Biochemist: The target is PLAUR isoform 7: MGHPPLLPLLLLLHTCVPASWGLRCMQCKTNGDCRVEECALGQDLCRTTIVRMWEEGEELELVEKSCTHSEKTNRTLSYRTGLKITSLTEVVCGLDLCNQGNSGE

The starting minibinder is: GPSEEAEAIARRILRNVADAAQMIANGQPEDIEYKRNGVVVKDPEVKKKEIVALLLRIALTLGASKELIALLKSLAQ

The predicted pose of the binder on its target:
């Protein structure tokens, strides 16, 4: 018996293009303005970066979020300059909109 | 307002990023603690390379001066 019908398979391919072409992540500016970002090809992780600085009892914090490339890992860096202590934390995750949740409004 | 406050915080952080870049340029990355996936990175070449890459990305995101960007790029080589 013949070959499977090619036209339904071709139509299936046309109709099965996913609504999210790739990963979606929150994109948040440091002022707290956020939107959903459709990640570009090669960006298969969502990122959250938190910069904290401590100086004389005052704590400053910036949070930034976006799509990122697959080579990223969770990272923490900390250092002292004079009387200031700075901490940078970067976390990544690989699921759709996984960097939701928020910080710091 | 909140946007102006965020910009002021960014400028303070960028000055601190510049200080960290200078520490690295002076050959003193041992004063920076760097962890990858919760594990302290001890290899000084891996540590320097990854710290500089992180600092450069933050500097670009926060709108650092051309001079700081150039310093960080030179350290990345």
């Amino acid at each position: 018996m013949g070959h499977p019908p090619l036209l339904p398979l071709l139509l299936l391919l046309h109709t099965c293009v996913p609504a999210s072409w790739g990963l979606r992540c929150m994109q948040c500016k440091t002022n707290g303005d956020c939107r959903v970002e459709e990640c570009a090809l090669g960006q298969d992780l969502c990122r959250t970066t938190i910069v904290r600085m401590w100086e004389e009892g005052e704590e400053l914090e910036l949070v930034e979020k976006s799509c990122t490339h697959s080579e990223k890992t969770n990272r923490t860096l900390s250092y002292r300059t004079g009387l200031k202590i700075t901490s940078l934390t970067e976390v990544v995750c690989g699921l759709d909109l996984c960097n939701q949740g928020n910080s710091g409004e | 307002g909140p946007s102006e406050e965020a910009e002021a915080i960014a400028r303070r952080i960028l000055r601190n990023v510049a200080d960290a870049a200078q520490m690295i340029a002076n050959g003193q990355p041992e004063d920076i603690e760097y962890k990858r996936n919760g594990v302290v990175v001890k290899d000084p070449e891996v540590k320097k390379k990854e710290i500089v890459a992180l600092l450069l990305r933050i500097a670009l995101t926060l709108g650092a001066s051309k001079e700081l960007i150039a310093l960080l790029k030179s350290l990345a080589q």

Structural biologist: All structures and binding effects here are computed, not measured.

Biochemist: Is the P29A+I51T variant a stronger or weaker binder than the starting design?

Structural biologist: Stronger, by prediction, so it becomes the parent. Position 29, in a loop, makes no lasting contact either way. In helix 2, the smaller, more polar T51 rests against target L77 as isoleucine did, and binder E50 gains a salt bridge to target R75. That bridge may help, but neither replacement can take sole credit.

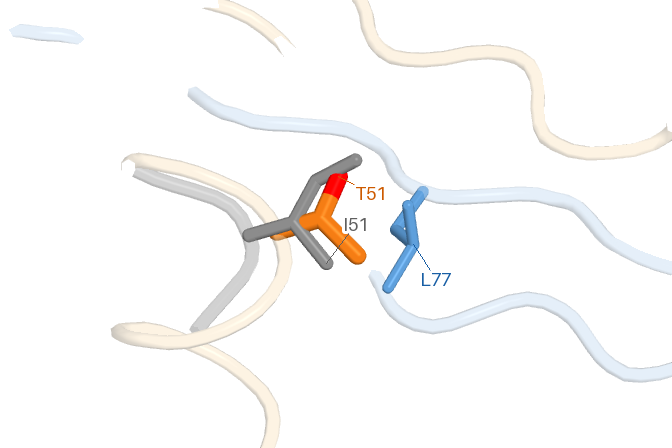
I51T beside target L77, with the old side chain gray, the new one orange and target residues blue. Each close-up shows one of several predicted models, with close polar atoms joined by dashes; a bond that most other predictions lack is treated as absent in the text.

Biochemist: Is R12Y+I32E favourable for binding?

Structural biologist: No, it is predicted to be very unfavourable. In the parent, R12 forms salt bridges with target E55 and E58, while I32 lies against target L77 and Y79. The variant cannot be placed reliably, though a charge beside those hydrophobic side chains is a plausible cost.

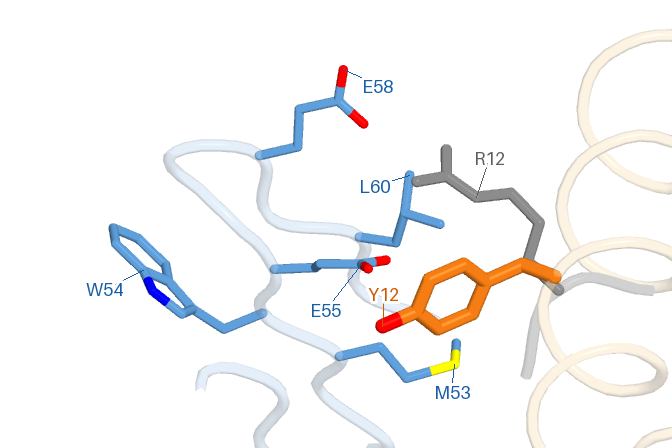
R12Y near target E55, E58 and L60.

Biochemist: Does Y34R+N37R raise binding?

Structural biologist: It doesn't; predicted binding falls sharply. The parent's Y34 leans on target R75 and L77, and its N37 hydrogen-bonds to the backbone of target N74. Two arginines near target R75 might be repelled, but there is no dependable pose to confirm this.

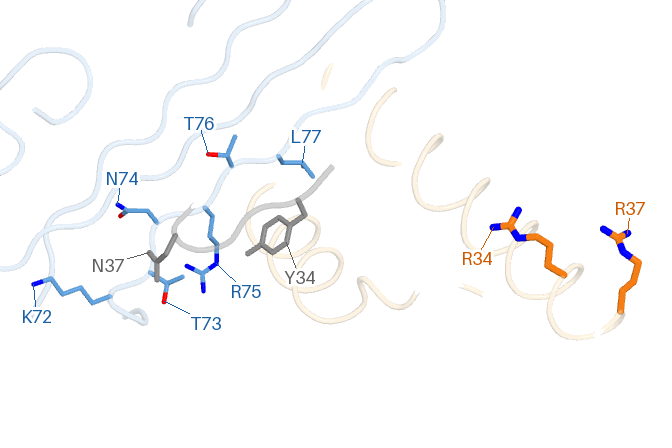
Y34R+N37R laid onto the parent's pose, along target K72 to L77.

Biochemist: Does S3A+K42E lose affinity?

Structural biologist: No, predicted affinity is preserved, and the parent stays. Binder S3 only grazes target N31, and neither A3 nor either residue at 42 holds a contact, so there seems little to lose.

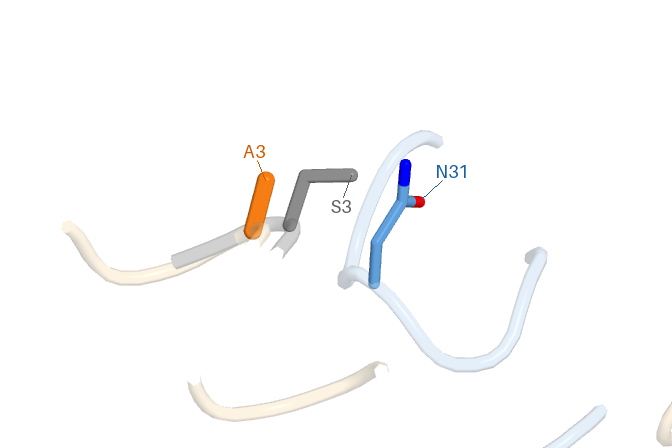
S3A near target N31.

Biochemist: Does N37D+T61L bind more tightly than the parent?

Structural biologist: Yes, it is predicted to, and both replacements carry forward. D37 keeps the hydrogen bonds to the backbone of target N74, and L61 sits against target E64 as threonine did, with more hydrocarbon to bury. Elsewhere, binder M23, D31 and R57 gain contacts with target T81, R80 and T49 respectively, while binder Y34 leaves target L77. The broader packing may explain the gain.

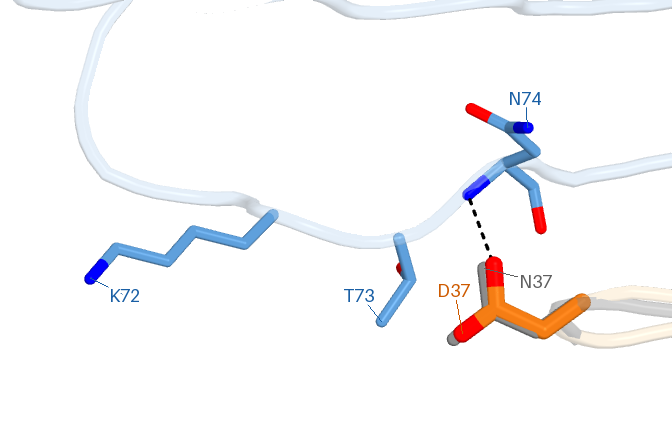
N37D beside target K72, T73 and N74.

Biochemist: Is A6S+Y34F stronger or weaker?

Structural biologist: Neither, it is modelled on par with the parent and isn't kept. S6 still meets target N31. F34 retains target R75 and adds L77, while binder M23 loses target T81. The tyrosine hydroxyl looks dispensable.

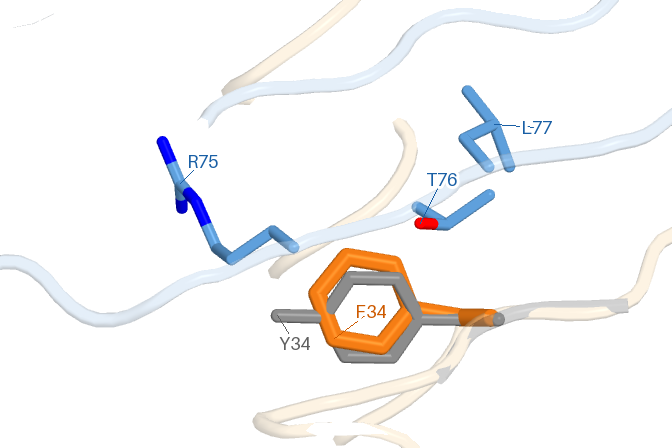
Y34F beside target R75, T76 and L77.

Biochemist: Would E5K+L55Q be a favourable change?

Structural biologist: Yes, the prediction is favourable, and this becomes the parent. Position 5 stays off the target. L55 touched target L77 and Y79, whereas the polar Q55 touches only Y79. The binder shifts: its E33 now pairs backbone to backbone with target R80, and its I32 reaches target T81, though a few other contacts go. The new strand pairing may be the benefit.

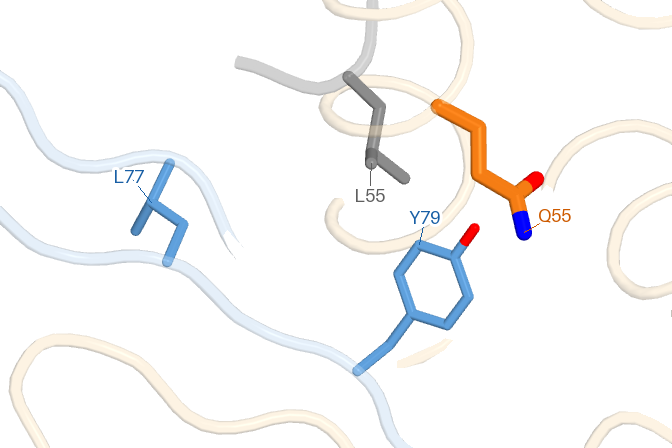
L55Q near target L77 and Y79.

Biochemist: Say whether R57Y+I58E raises binding.

Structural biologist: It doesn't; it lowers predicted binding. Y57 trades arginine's salt bridge with target E90 for a hydrogen bond. Where isoleucine met target V51, E58 puts a charge against target V51 and L88. It hydrogen-bonds to target Y79, but binder N16 loses its own bond there. Either the lost bridge or the acid among hydrophobic residues could be responsible.

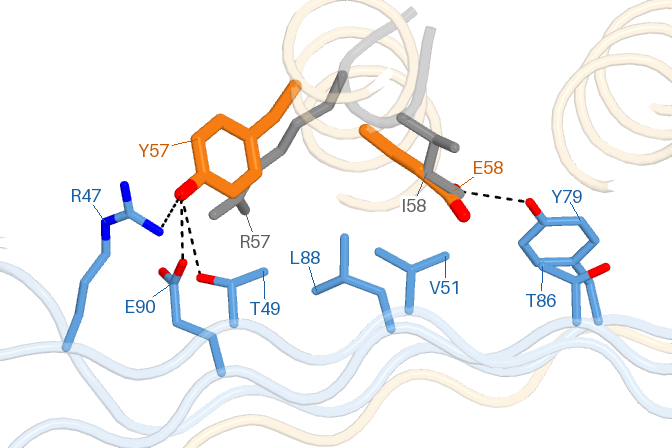
R57Y+I58E among target V51, Y79, L88 and E90.

Biochemist: Does I9F+L61F lose affinity?

Structural biologist: Yes, the computed loss is large. I9 lay on target L60 and L62, but F9 meets target E58 and L60. F61 keeps target E64 and adds T30. The binder shifts, breaking the hydrogen bond from its N16 to target Y79. Perhaps the two rings together are too bulky for the parent's fit.

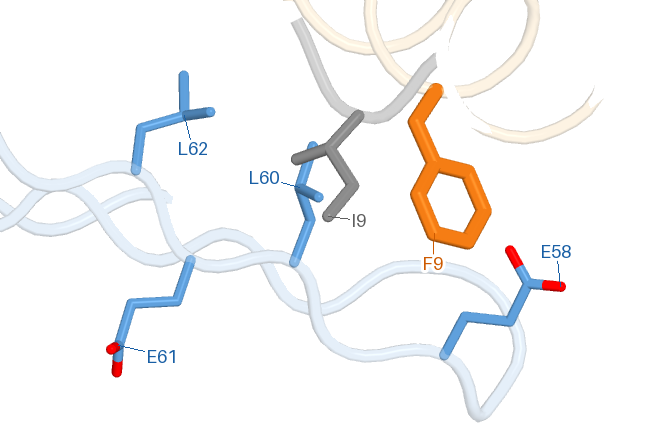
I9F near target E58, L60 and L62.

Biochemist: Does I9Q+D37F bind more tightly?

Structural biologist: No, expected binding is essentially unchanged, so the parent stays. Q9 still covers target L60 and L62. F37 loses aspartate's side-chain hydrogen bond but keeps the backbone pairing, now with target T76, which suggests the backbone matters more here.

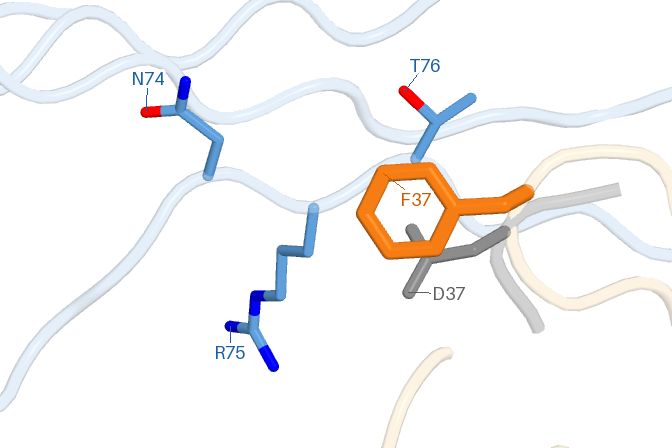
D37F beside target N74, R75 and T76.

Biochemist: Is R12D+R57S a stronger or weaker binder?

Structural biologist: Far weaker, as modelled. D12 still touches target L60 but loses the salt bridges to target E55 and E58, and the short S57 scarcely reaches target E90. The pose also moves. Removing charge pairs at both sites, while adding an acid near acids, probably hurts.

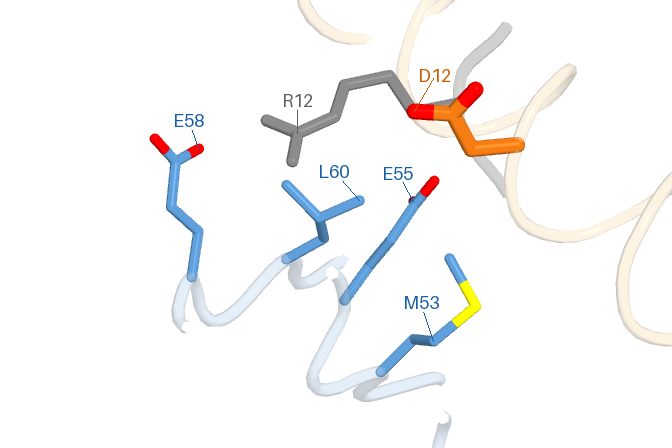
R12D near target E55, E58 and L60.

Biochemist: Could you say whether I32R+R57T is favourable?

Structural biologist: It is predicted to be strongly unfavourable. No trustworthy pose emerges, so I can only infer why. Arginine brings a charge where I32 nestled against target Y79 and T81, and threonine cannot replace R57's salt bridge to target E90.

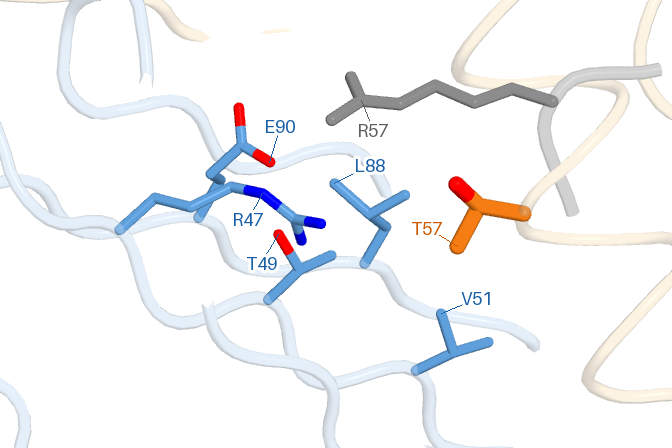
R57T near target R47, L88 and E90.

Biochemist: Does N16Q+L62I raise binding?

Structural biologist: It doesn't; computed binding drops. N16 touched target M53 and hydrogen-bonded to target Y79 and T86, while the longer Q16 holds no stable contact. The binder sits differently, its residue 62 moving from the target's L62 to target V51, M53 and L60. Amide reach may matter at 16, though isoleucine's branching could also disturb the fit.

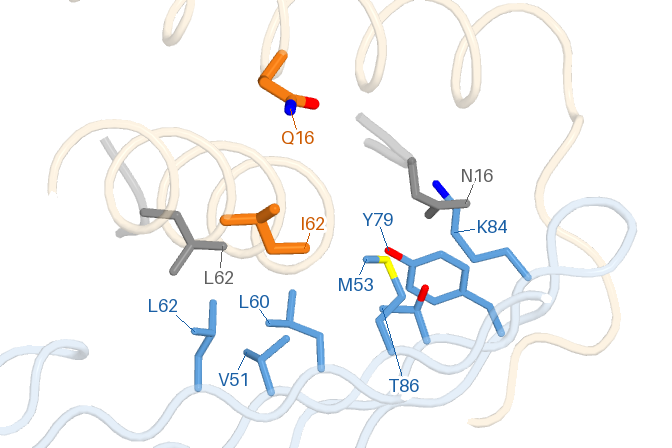
N16Q+L62I with target V51, M53, L60, L62, Y79 and T86.

Biochemist: Does K5E+S74K cost affinity?

Structural biologist: No, predicted affinity holds, and the parent is retained. Neither position engages the target before or after. Since this step restores E5 without apparent cost, L55Q is the likelier source of the earlier gain.

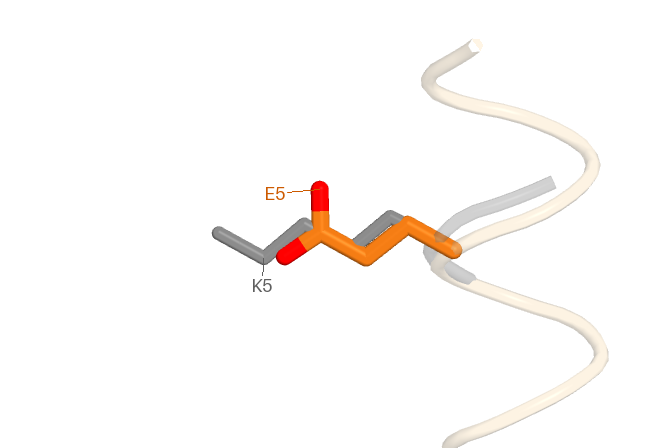
K5E, with no target residue close enough to draw.

Biochemist: Is A10S+R12Q a tighter binder than the parent?

Structural biologist: No, modelled binding is about the same, and it isn't adopted. Position 10 just brushes target L62 either way. Q12 gives up both salt bridges but stays on target L60. Those bridges therefore seem optional, which casts more suspicion on I32E and R57S in the earlier steps.

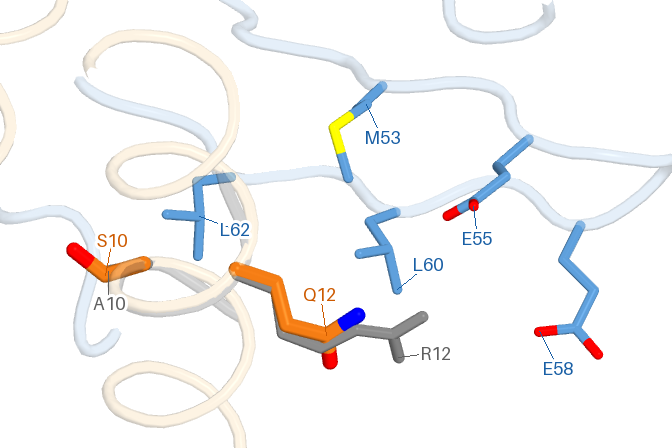
A10S+R12Q near target E55, E58, L60 and L62.

Biochemist: Is I9D+E33Y stronger or weaker?

Structural biologist: Neither, it is predicted to match the parent, which stays. Even aspartate at 9 keeps contact with target L60 and L62. Y33 loses the salt bridge to target R80 but preserves the packing and backbone pairing with it, which may be enough.

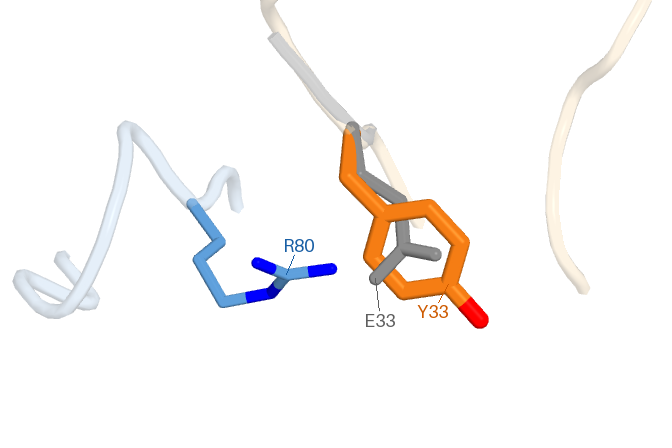
E33Y beside target R80.

Biochemist: Is A10Q+E33M favourable for binding?

Structural biologist: No, the prediction is much worse. The larger Q10 presses on target L62 and hydrogen-bonds to target T30. The binder shifts, M33 pairs with target S78 instead of R80, and binder K35 loses its backbone bond to target S78. That slipped strand may be the cost, and either replacement could cause it.

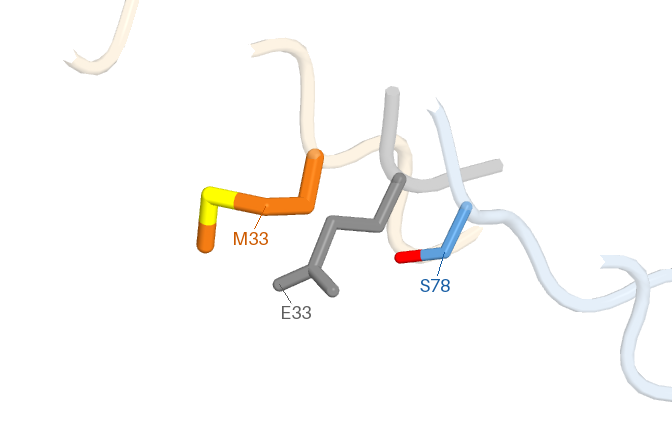
E33M beside target S78, with the old binder laid onto the new pose.

Biochemist: Say whether E33K+R57K raises binding.

Structural biologist: It doesn't; expected binding falls steeply. K33 leaves target R80 for S78 as the pose shifts, plausibly through charge repulsion. K57 keeps the salt bridge to target E90, but loses arginine's contact with target L88 and lies near target R75 as well as R47, both positive.

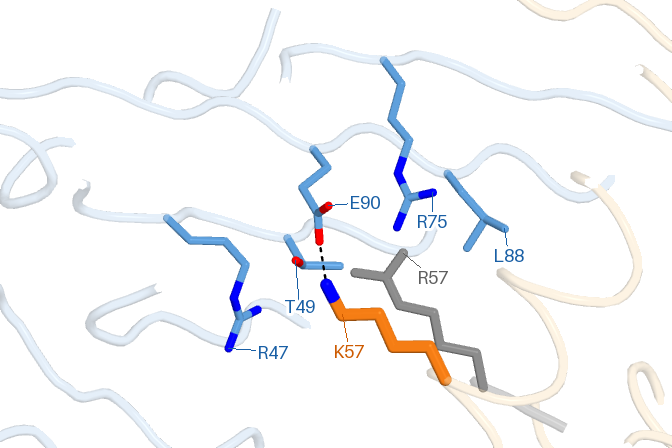
R57K among target R47, R75, L88 and E90.

Biochemist: Which design is best overall?

Structural biologist: The one carrying P29A+I51T+N37D+T61L+E5K+L55Q. It is predicted to bind far better than the start, with a confidently modelled interface.

Its sequence is: GPSEKAEAIARRILRNVADAAQMIANGQAEDIEYKRDGVVVKDPEVKKKETVALQLRIALLLGASKELIALLKSLAQ

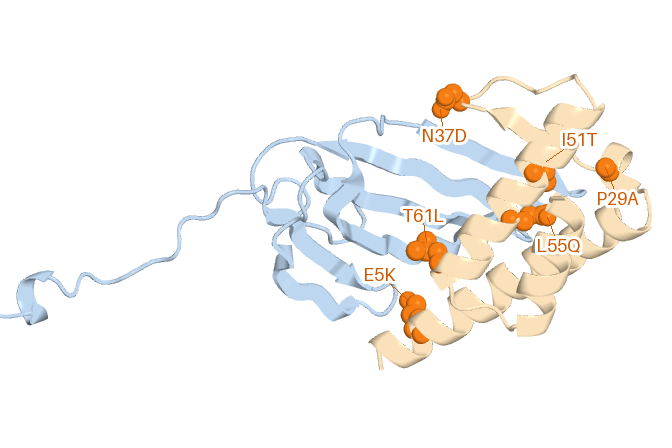
The final complex, with the target pale blue, the binder pale orange and side chains that differ from the start as orange spheres.

Biochemist: What does this target want from a binder?

Structural biologist: The predictions favor a strand whose residues 33, 35 and 37 pair with the backbone of target R80, S78 and T76. Glutamate or tyrosine suits 33, and aspartate or phenylalanine suits 37. Around target Y79, they favor hydrophobic I32, polar T51 and Q55, and the short amide of N16. Binder I13, I58 and L62 supply aliphatic cover for target V51, M53 and L62, and binder L61 rests on target E64. Arginine looks best at 57, reaching target L88 and E90: every step that replaces it fares worse, though always with a second replacement.

Binder positions 9 and 12 tolerate glutamine. The changes to avoid, each inferred from paired replacements, are charge at 32 or 58, lysine at 33, arginines at 34 and 37 together, rings at 9 and 61 together, and anything that pulls the strand away from target R80.